Researcher: The target is the ABC transporter Uup C-terminal domain-containing protein from an Anaerolineae bacterium.

Target sequence: MSDDLTQAQLYQKLVLAYEELDKKIDALMESVGGHTENMSPRDVQLYRQLAGERDELYNQIKEIEAGWLNDEQ

Starting minibinder: HLSPAERARKARMLTPLTRDVNFFKHQTAVMQHLIEKVARRDGADQDVIRKMEDIKAVFEAVARGYEREIREVEAL

This is the structural model for those sequences.
Amino acid sequence: MSDDLTQAQLYQKLVLAYEELDKKIDALMESVGGHTENMSPRDVQLYRQLAGERDELYNQIKEIEAGWLNDEQ
Amino acid sequence: HLSPAERARKARMLTPLTRDVNFFKHQTAVMQHLIEKVARRDGADQDVIRKMEDIKAVFEAVARGYEREIREVEAL
């Protein structure tokens, strides 16, 4: 069916990478005092890059979880 | 004792830490569910199960670290 260990190892990698990106976004927002109107054009570009990467990781995490739930049915 | 402003400040510090604890507890529960599913299969590979338990333990340890940070914030 699927290689459960390989998928579990990928899941771990994605979850930890997601957390790392979320921490970078938190640090960026802290650096501007939590107010997006204080963001420079460079800050906005960096935020969009980090958020896009985080969202992609989230989608992959949920795809793996959904595959596991479908396997139960 | 804490003033209302100090309580609000602590709550703002605790919000991202609580989110992080909940996130890794969710991932721990997902791994536990997967381990139980694999363990129910005939001819379950115990080495695979052990390695999956190691992955779950990483998520548990990360959650424990954030819980420790919460206790540190609450002690301020």

Modeller: All structures and binding outcomes here are computed predictions, not measurements.

Researcher: The first round makes F59→T in the binder's second helix. What happens?

Modeller: It underperforms in silico. F59 rests against target Y11, Q12 and V15, while threonine, probably too small to span that patch, makes no lasting contact. The starting design remains the baseline.

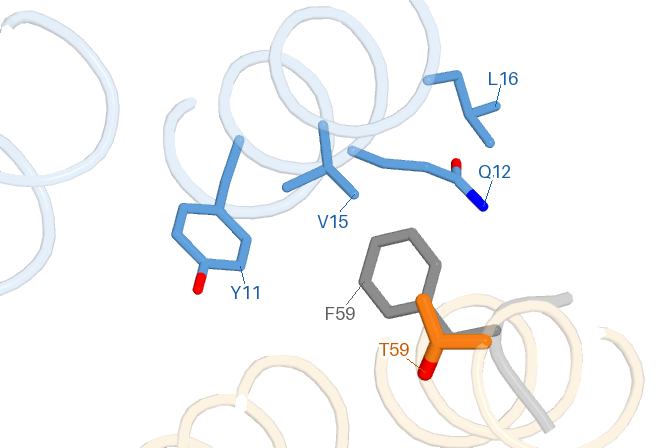
F59→T beside target Y11, Q12, V15 and L16, with the old side chain gray, the new one orange and target residues blue. In every panel, a dashed line is a polar contact in that particular model; the discussion ignores those that don't recur across predictions.

Researcher: And K37→A, in the first helix?

Modeller: It is predicted to be neutral and is not kept. Lysine's salt bridge to target D71 and hydrogen bond to the W68 backbone disappear. The binder shifts and alanine meets target L69, which may compensate.

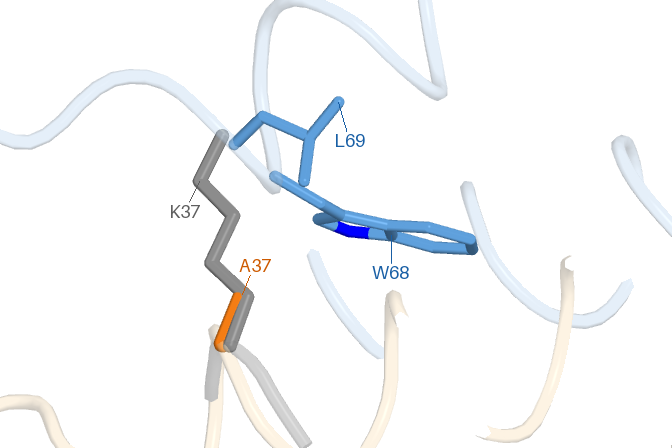
K37→A near target W68 and L69, with the old binder overlaid on the new pose.

Researcher: What about R19→N, D20→S and V38→A along that helix?

Modeller: Expected affinity is about the same, so the baseline stands. Serine removes a negative charge near target D22, alanine still touches target D4, and position 19 has no steady contact either way.

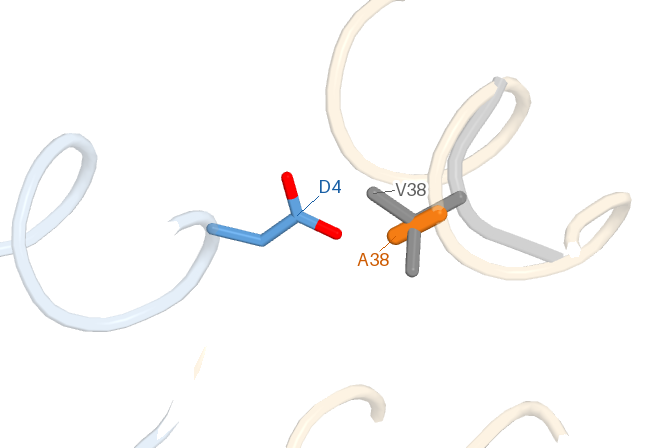
V38→A beside target D4.

Researcher: How do Q27→E, I55→W and F59→N fare, across both helices?

Modeller: Together they are expected to reduce affinity. Glutamate keeps the hydrogen bond to target Y11 and pairs with target K62, but lies near the target's acidic E65. Tryptophan adds contact with target L5. Asparagine trades the ring's packing for a hydrogen bond to target Q12, a plausible cost given F59→T.

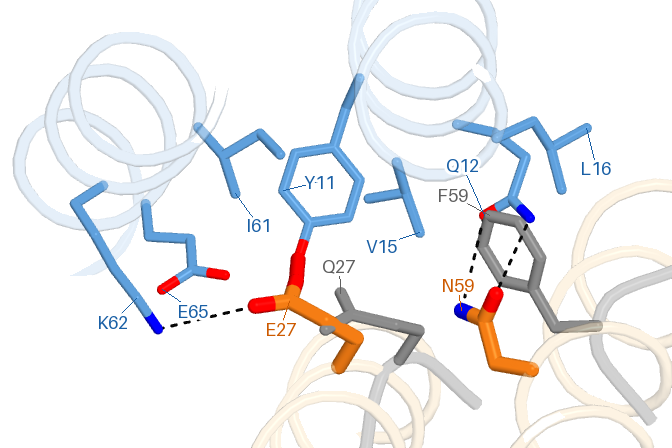
Q27→E and F59→N among target Y11, Q12, V15, K62 and E65.

Researcher: What does R41→L do in the binder's loop?

Modeller: The prediction is neutral, and arginine stays. A salt bridge to target D4 gives way to packing against target M1, apparently an even trade.

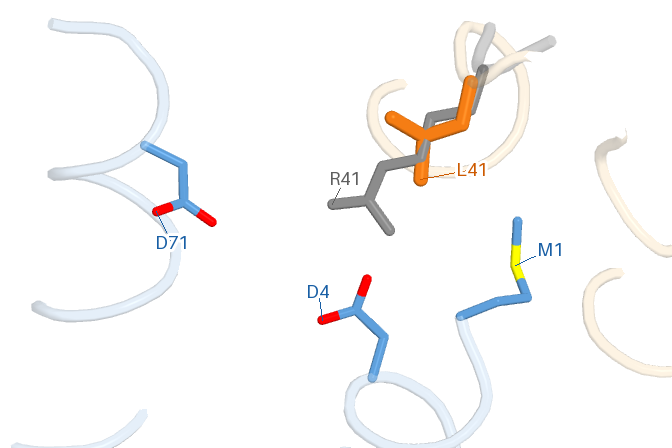
R41→L with target M1, D4 and D71.

Researcher: And V38→I, in the first helix?

Modeller: It matches the baseline in silico and is not adopted. Like valine and alanine, isoleucine touches target D4, so size seems to matter little over this range.

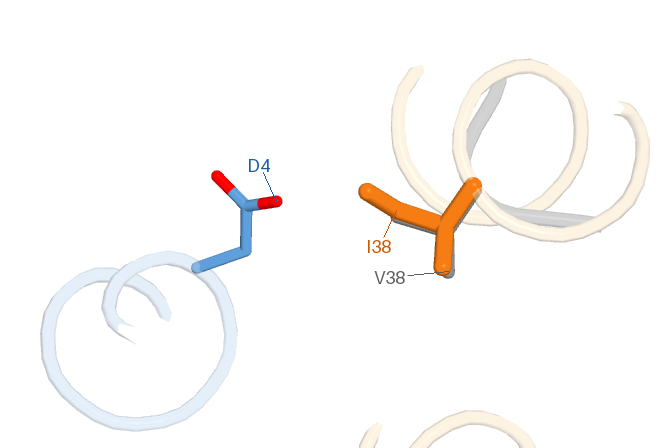
V38→I beside target D4.

Researcher: What about P16→I in the first helix, with E53→Q and K56→A in the second?

Modeller: This design outperforms in silico and becomes the baseline. Isoleucine reaches target D26, where proline had no steady contact, and binder R12 gains a salt bridge to target E30, though binder K37 loses its bridge to target D71. Positions 53 and 56 have no steady partner before or after. This round alone cannot apportion the credit.

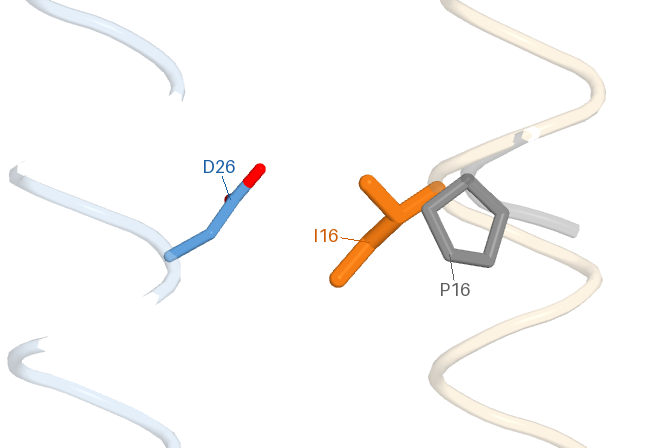
P16→I beside target D26.

Researcher: On that baseline, what comes of F24→Y, K37→Y and Y66→Q?

Modeller: The result is expected to be a much weaker binder. The new Y24 keeps phenylalanine's contacts with target V15, L16 and E19. Binder Y37 lies against target D71 and E72 but lacks lysine's bond to the W68 backbone. Glutamine loses tyrosine's hydrogen bond to target E19 and its packing against K23. Any of the three could contribute.

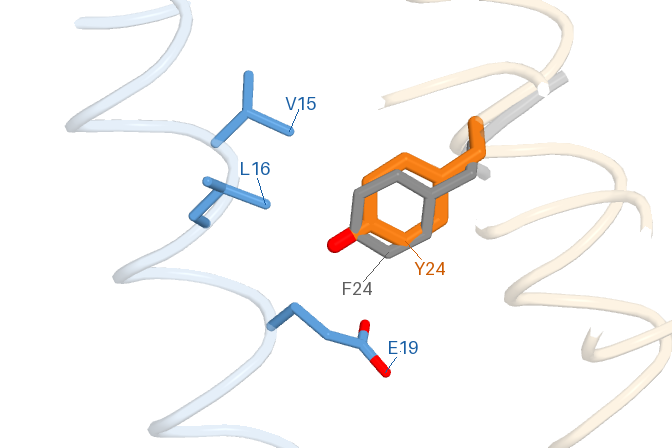
F24→Y with target V15, L16 and E19.

Researcher: And R12→K, early in the first helix?

Modeller: It is predicted to be deleterious. The charge is unchanged, yet the salt bridge to target E30 goes, as does binder I16's contact with target D26. Arginine's longer reach and broader charged group probably matter.

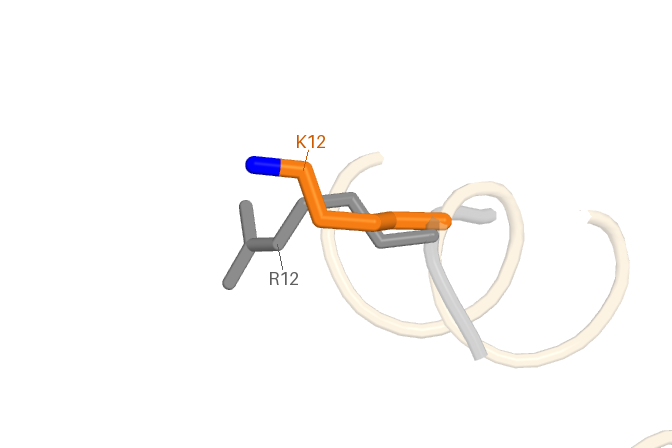
R12→K, with the old binder overlaid on the new pose.

Researcher: What does the reversal I16→P do?

Modeller: By the model, it makes binding less likely. Proline only grazes target D26, and binder R12 loses target E30. This isolates a contribution from isoleucine, perhaps through packing and through the helical backbone hydrogen bond that proline cannot donate.

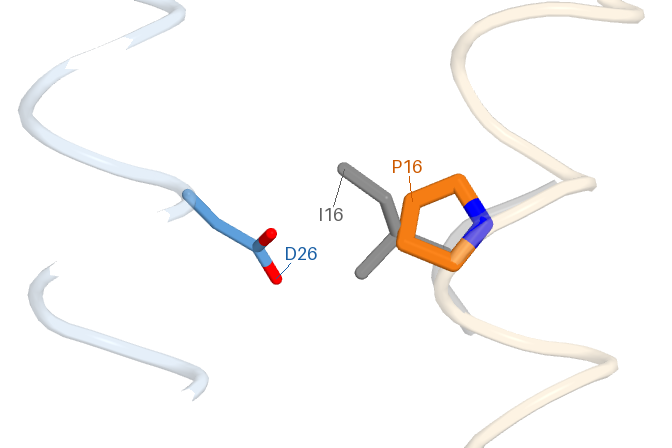
I16→P beside target D26.

Researcher: How about R9→M, F23→L and L34→A, all in the first helix?

Modeller: The set is predicted to be neutral and is left behind. Methionine loses a salt bridge to target E30, leucine gives up most of the ring's contact with target V15 and Y18, and alanine still meets target W68. Binder M31 and H33 gain contacts with that tryptophan, but the contacts do not fully explain this tolerance.

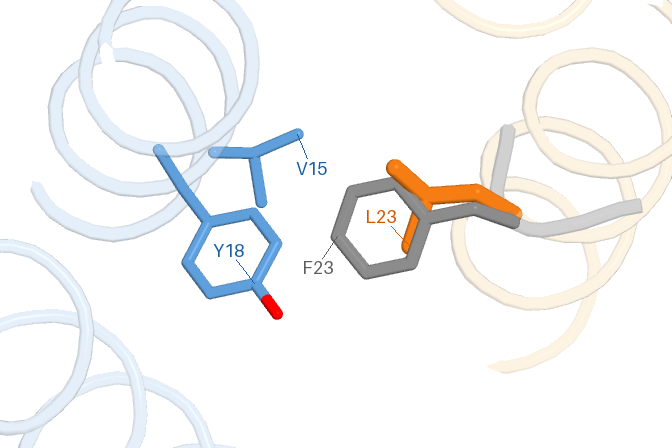
F23→L with target V15 and Y18.

Researcher: And F23→K, L34→S and M52→F?

Modeller: They are expected to reduce affinity sharply. Lysine pairs with target D22 but leaves V15, serine scarcely reaches target W68, and phenylalanine touches W68 as well as methionine's partner, target A8. Since leucine and alanine were tolerated at 23 and 34, polar groups against these greasy surfaces may be the problem, though bulk at 52 could be too.

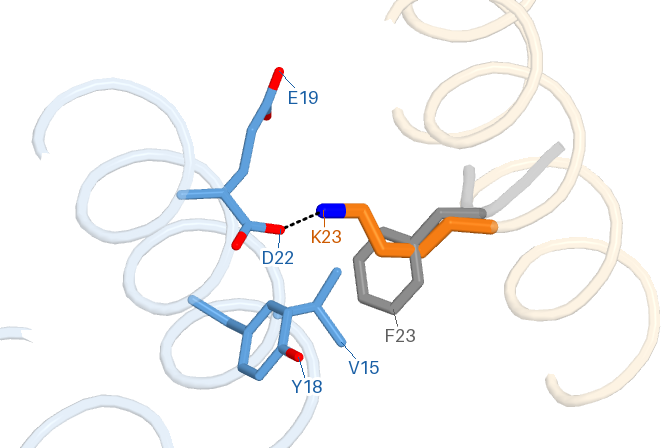
F23→K among target V15, Y18, E19 and D22.

Researcher: What follows from I16→F, F23→M and F24→D?

Modeller: That design underperforms in silico. Phenylalanine at 16 still touches target D26, while methionine keeps target Y18 but loses V15. Aspartate replaces a well-packed ring with a negative charge near target E19, a likely repulsion. Hydrogen bonds from binder Q27 and Y66 also vanish.

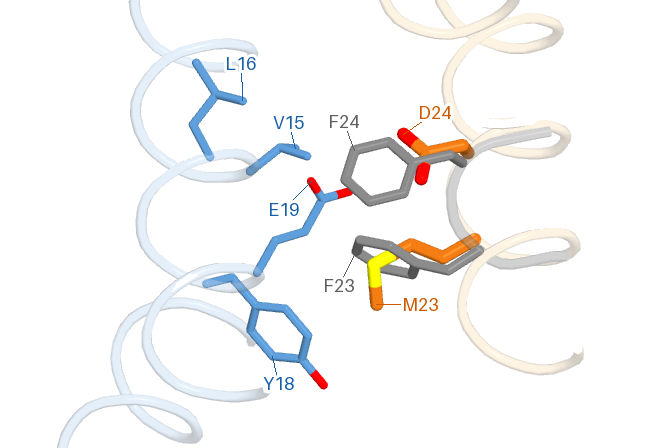
F24→D and F23→M with target V15, L16, Y18 and E19.

Researcher: What about R12→E, I16→P and F59→L?

Modeller: By the model, this design is far less likely to bind. Positions 12 and 16 let go of target E30 and D26, and leucine merely brushes target V15, losing Y11 and Q12. Proline is already unfavorable alone, and the reversed charge and lost ring probably add to that.

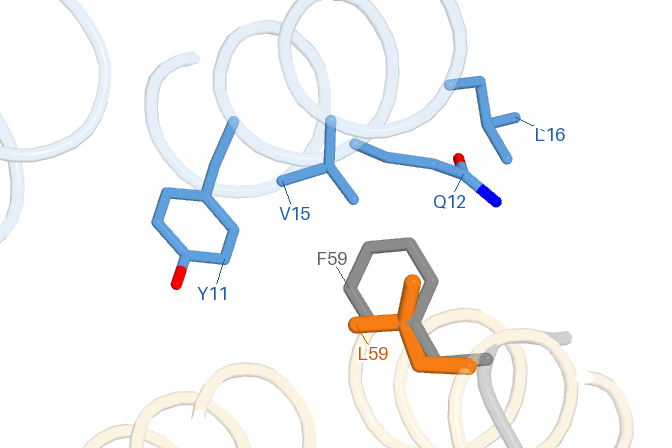
F59→L with target Y11, Q12, V15 and L16.

Researcher: And F23→Y, F24→M and Y66→W?

Modeller: A weaker binder is expected. Tyrosine loses target V15, methionine loses target L16, and tryptophan lies against target E19 without the former hydrogen bond or K23 contact. Large side chains alone seem insufficient, although no single mutation can be blamed.

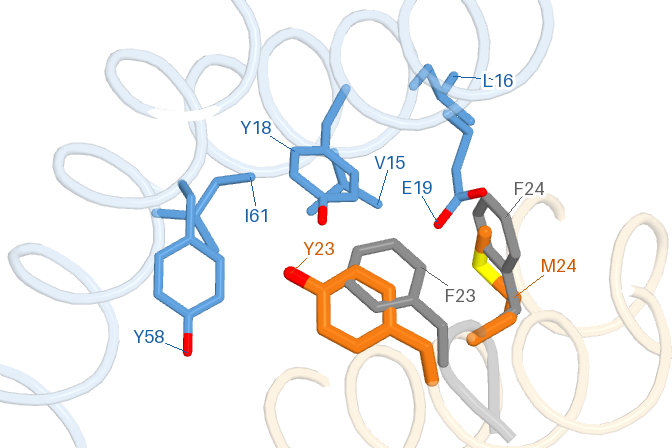
F23→Y and F24→M near target V15, L16, Y18 and E19.

Researcher: What does V62→K do in the binder's second helix?

Modeller: It is expected to enhance affinity and joins the baseline. Valine hardly reaches target E19, whereas lysine lies along it and forms a salt bridge. That pairing apparently outweighs the like charge of target K23 nearby.

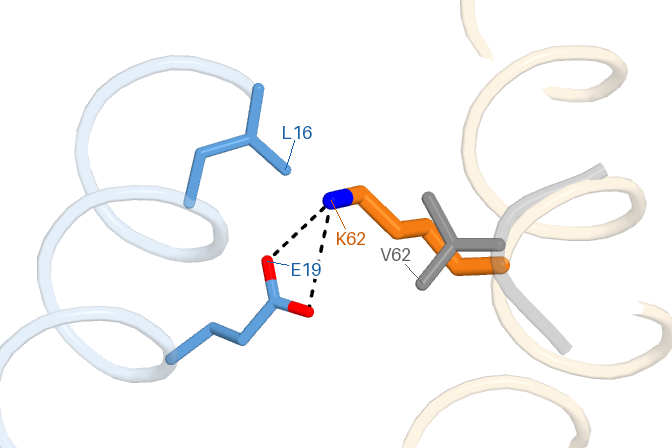
V62→K beside target L16 and E19.

Researcher: And V58→F, a turn away?

Modeller: It is predicted to be neutral, so valine stays. The ring settles against target Q12 and L16, where valine only skims Q12, but the added contact brings no clear computed gain.

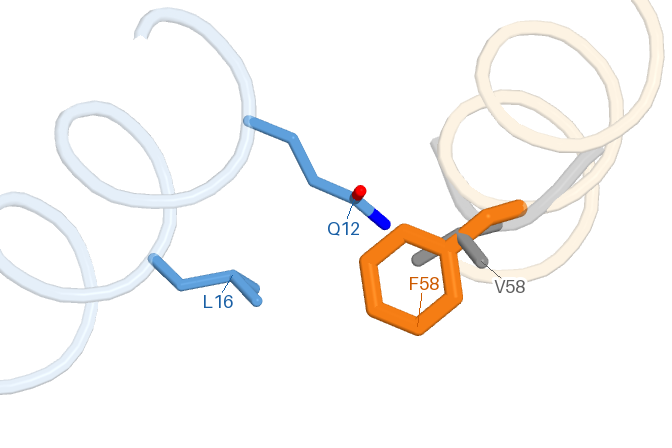
V58→F beside target Q12 and L16.

Researcher: Which design comes out best overall?

Modeller: The one carrying P16→I, E53→Q, K56→A and V62→K. It far outperforms the start in silico, with a confidently predicted interface.

Final sequence: HLSPAERARKARMLTILTRDVNFFKHQTAVMQHLIEKVARRDGADQDVIRKMQDIAAVFEAKARGYEREIREVEAL

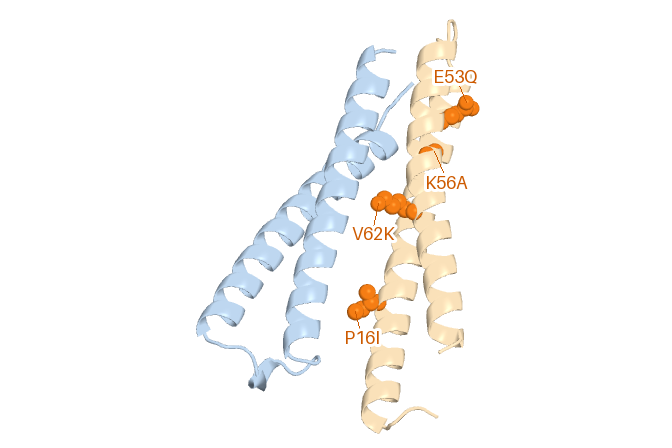
The final complex, with the target pale blue, the binder pale orange and side chains that differ from the start as orange spheres.

Researcher: So what does this target want from a binder?

Modeller: The predictions favor a nonpolar core over target Y11, V15 and Y18, supplied by binder F59, F23 and F24, with F59 the best supported. Binder Q27 and Y66 add hydrogen bonds to target Y11 and E19, though neither is tested alone. Along the target's acidic stretch, the predictions favor arginine at 12 for E30, isoleucine at 16 against D26, and lysine at 62 for E19. Binder positions 37, 38, 41 and 58 tolerate the single mutations tried.

They disfavor shrinking binder F59, proline at 16, and even lysine in place of R12. Less certainly, because the mutations come in groups, they also disfavor an acid at 24, polar side chains at 23 and 34, and replacing Y66.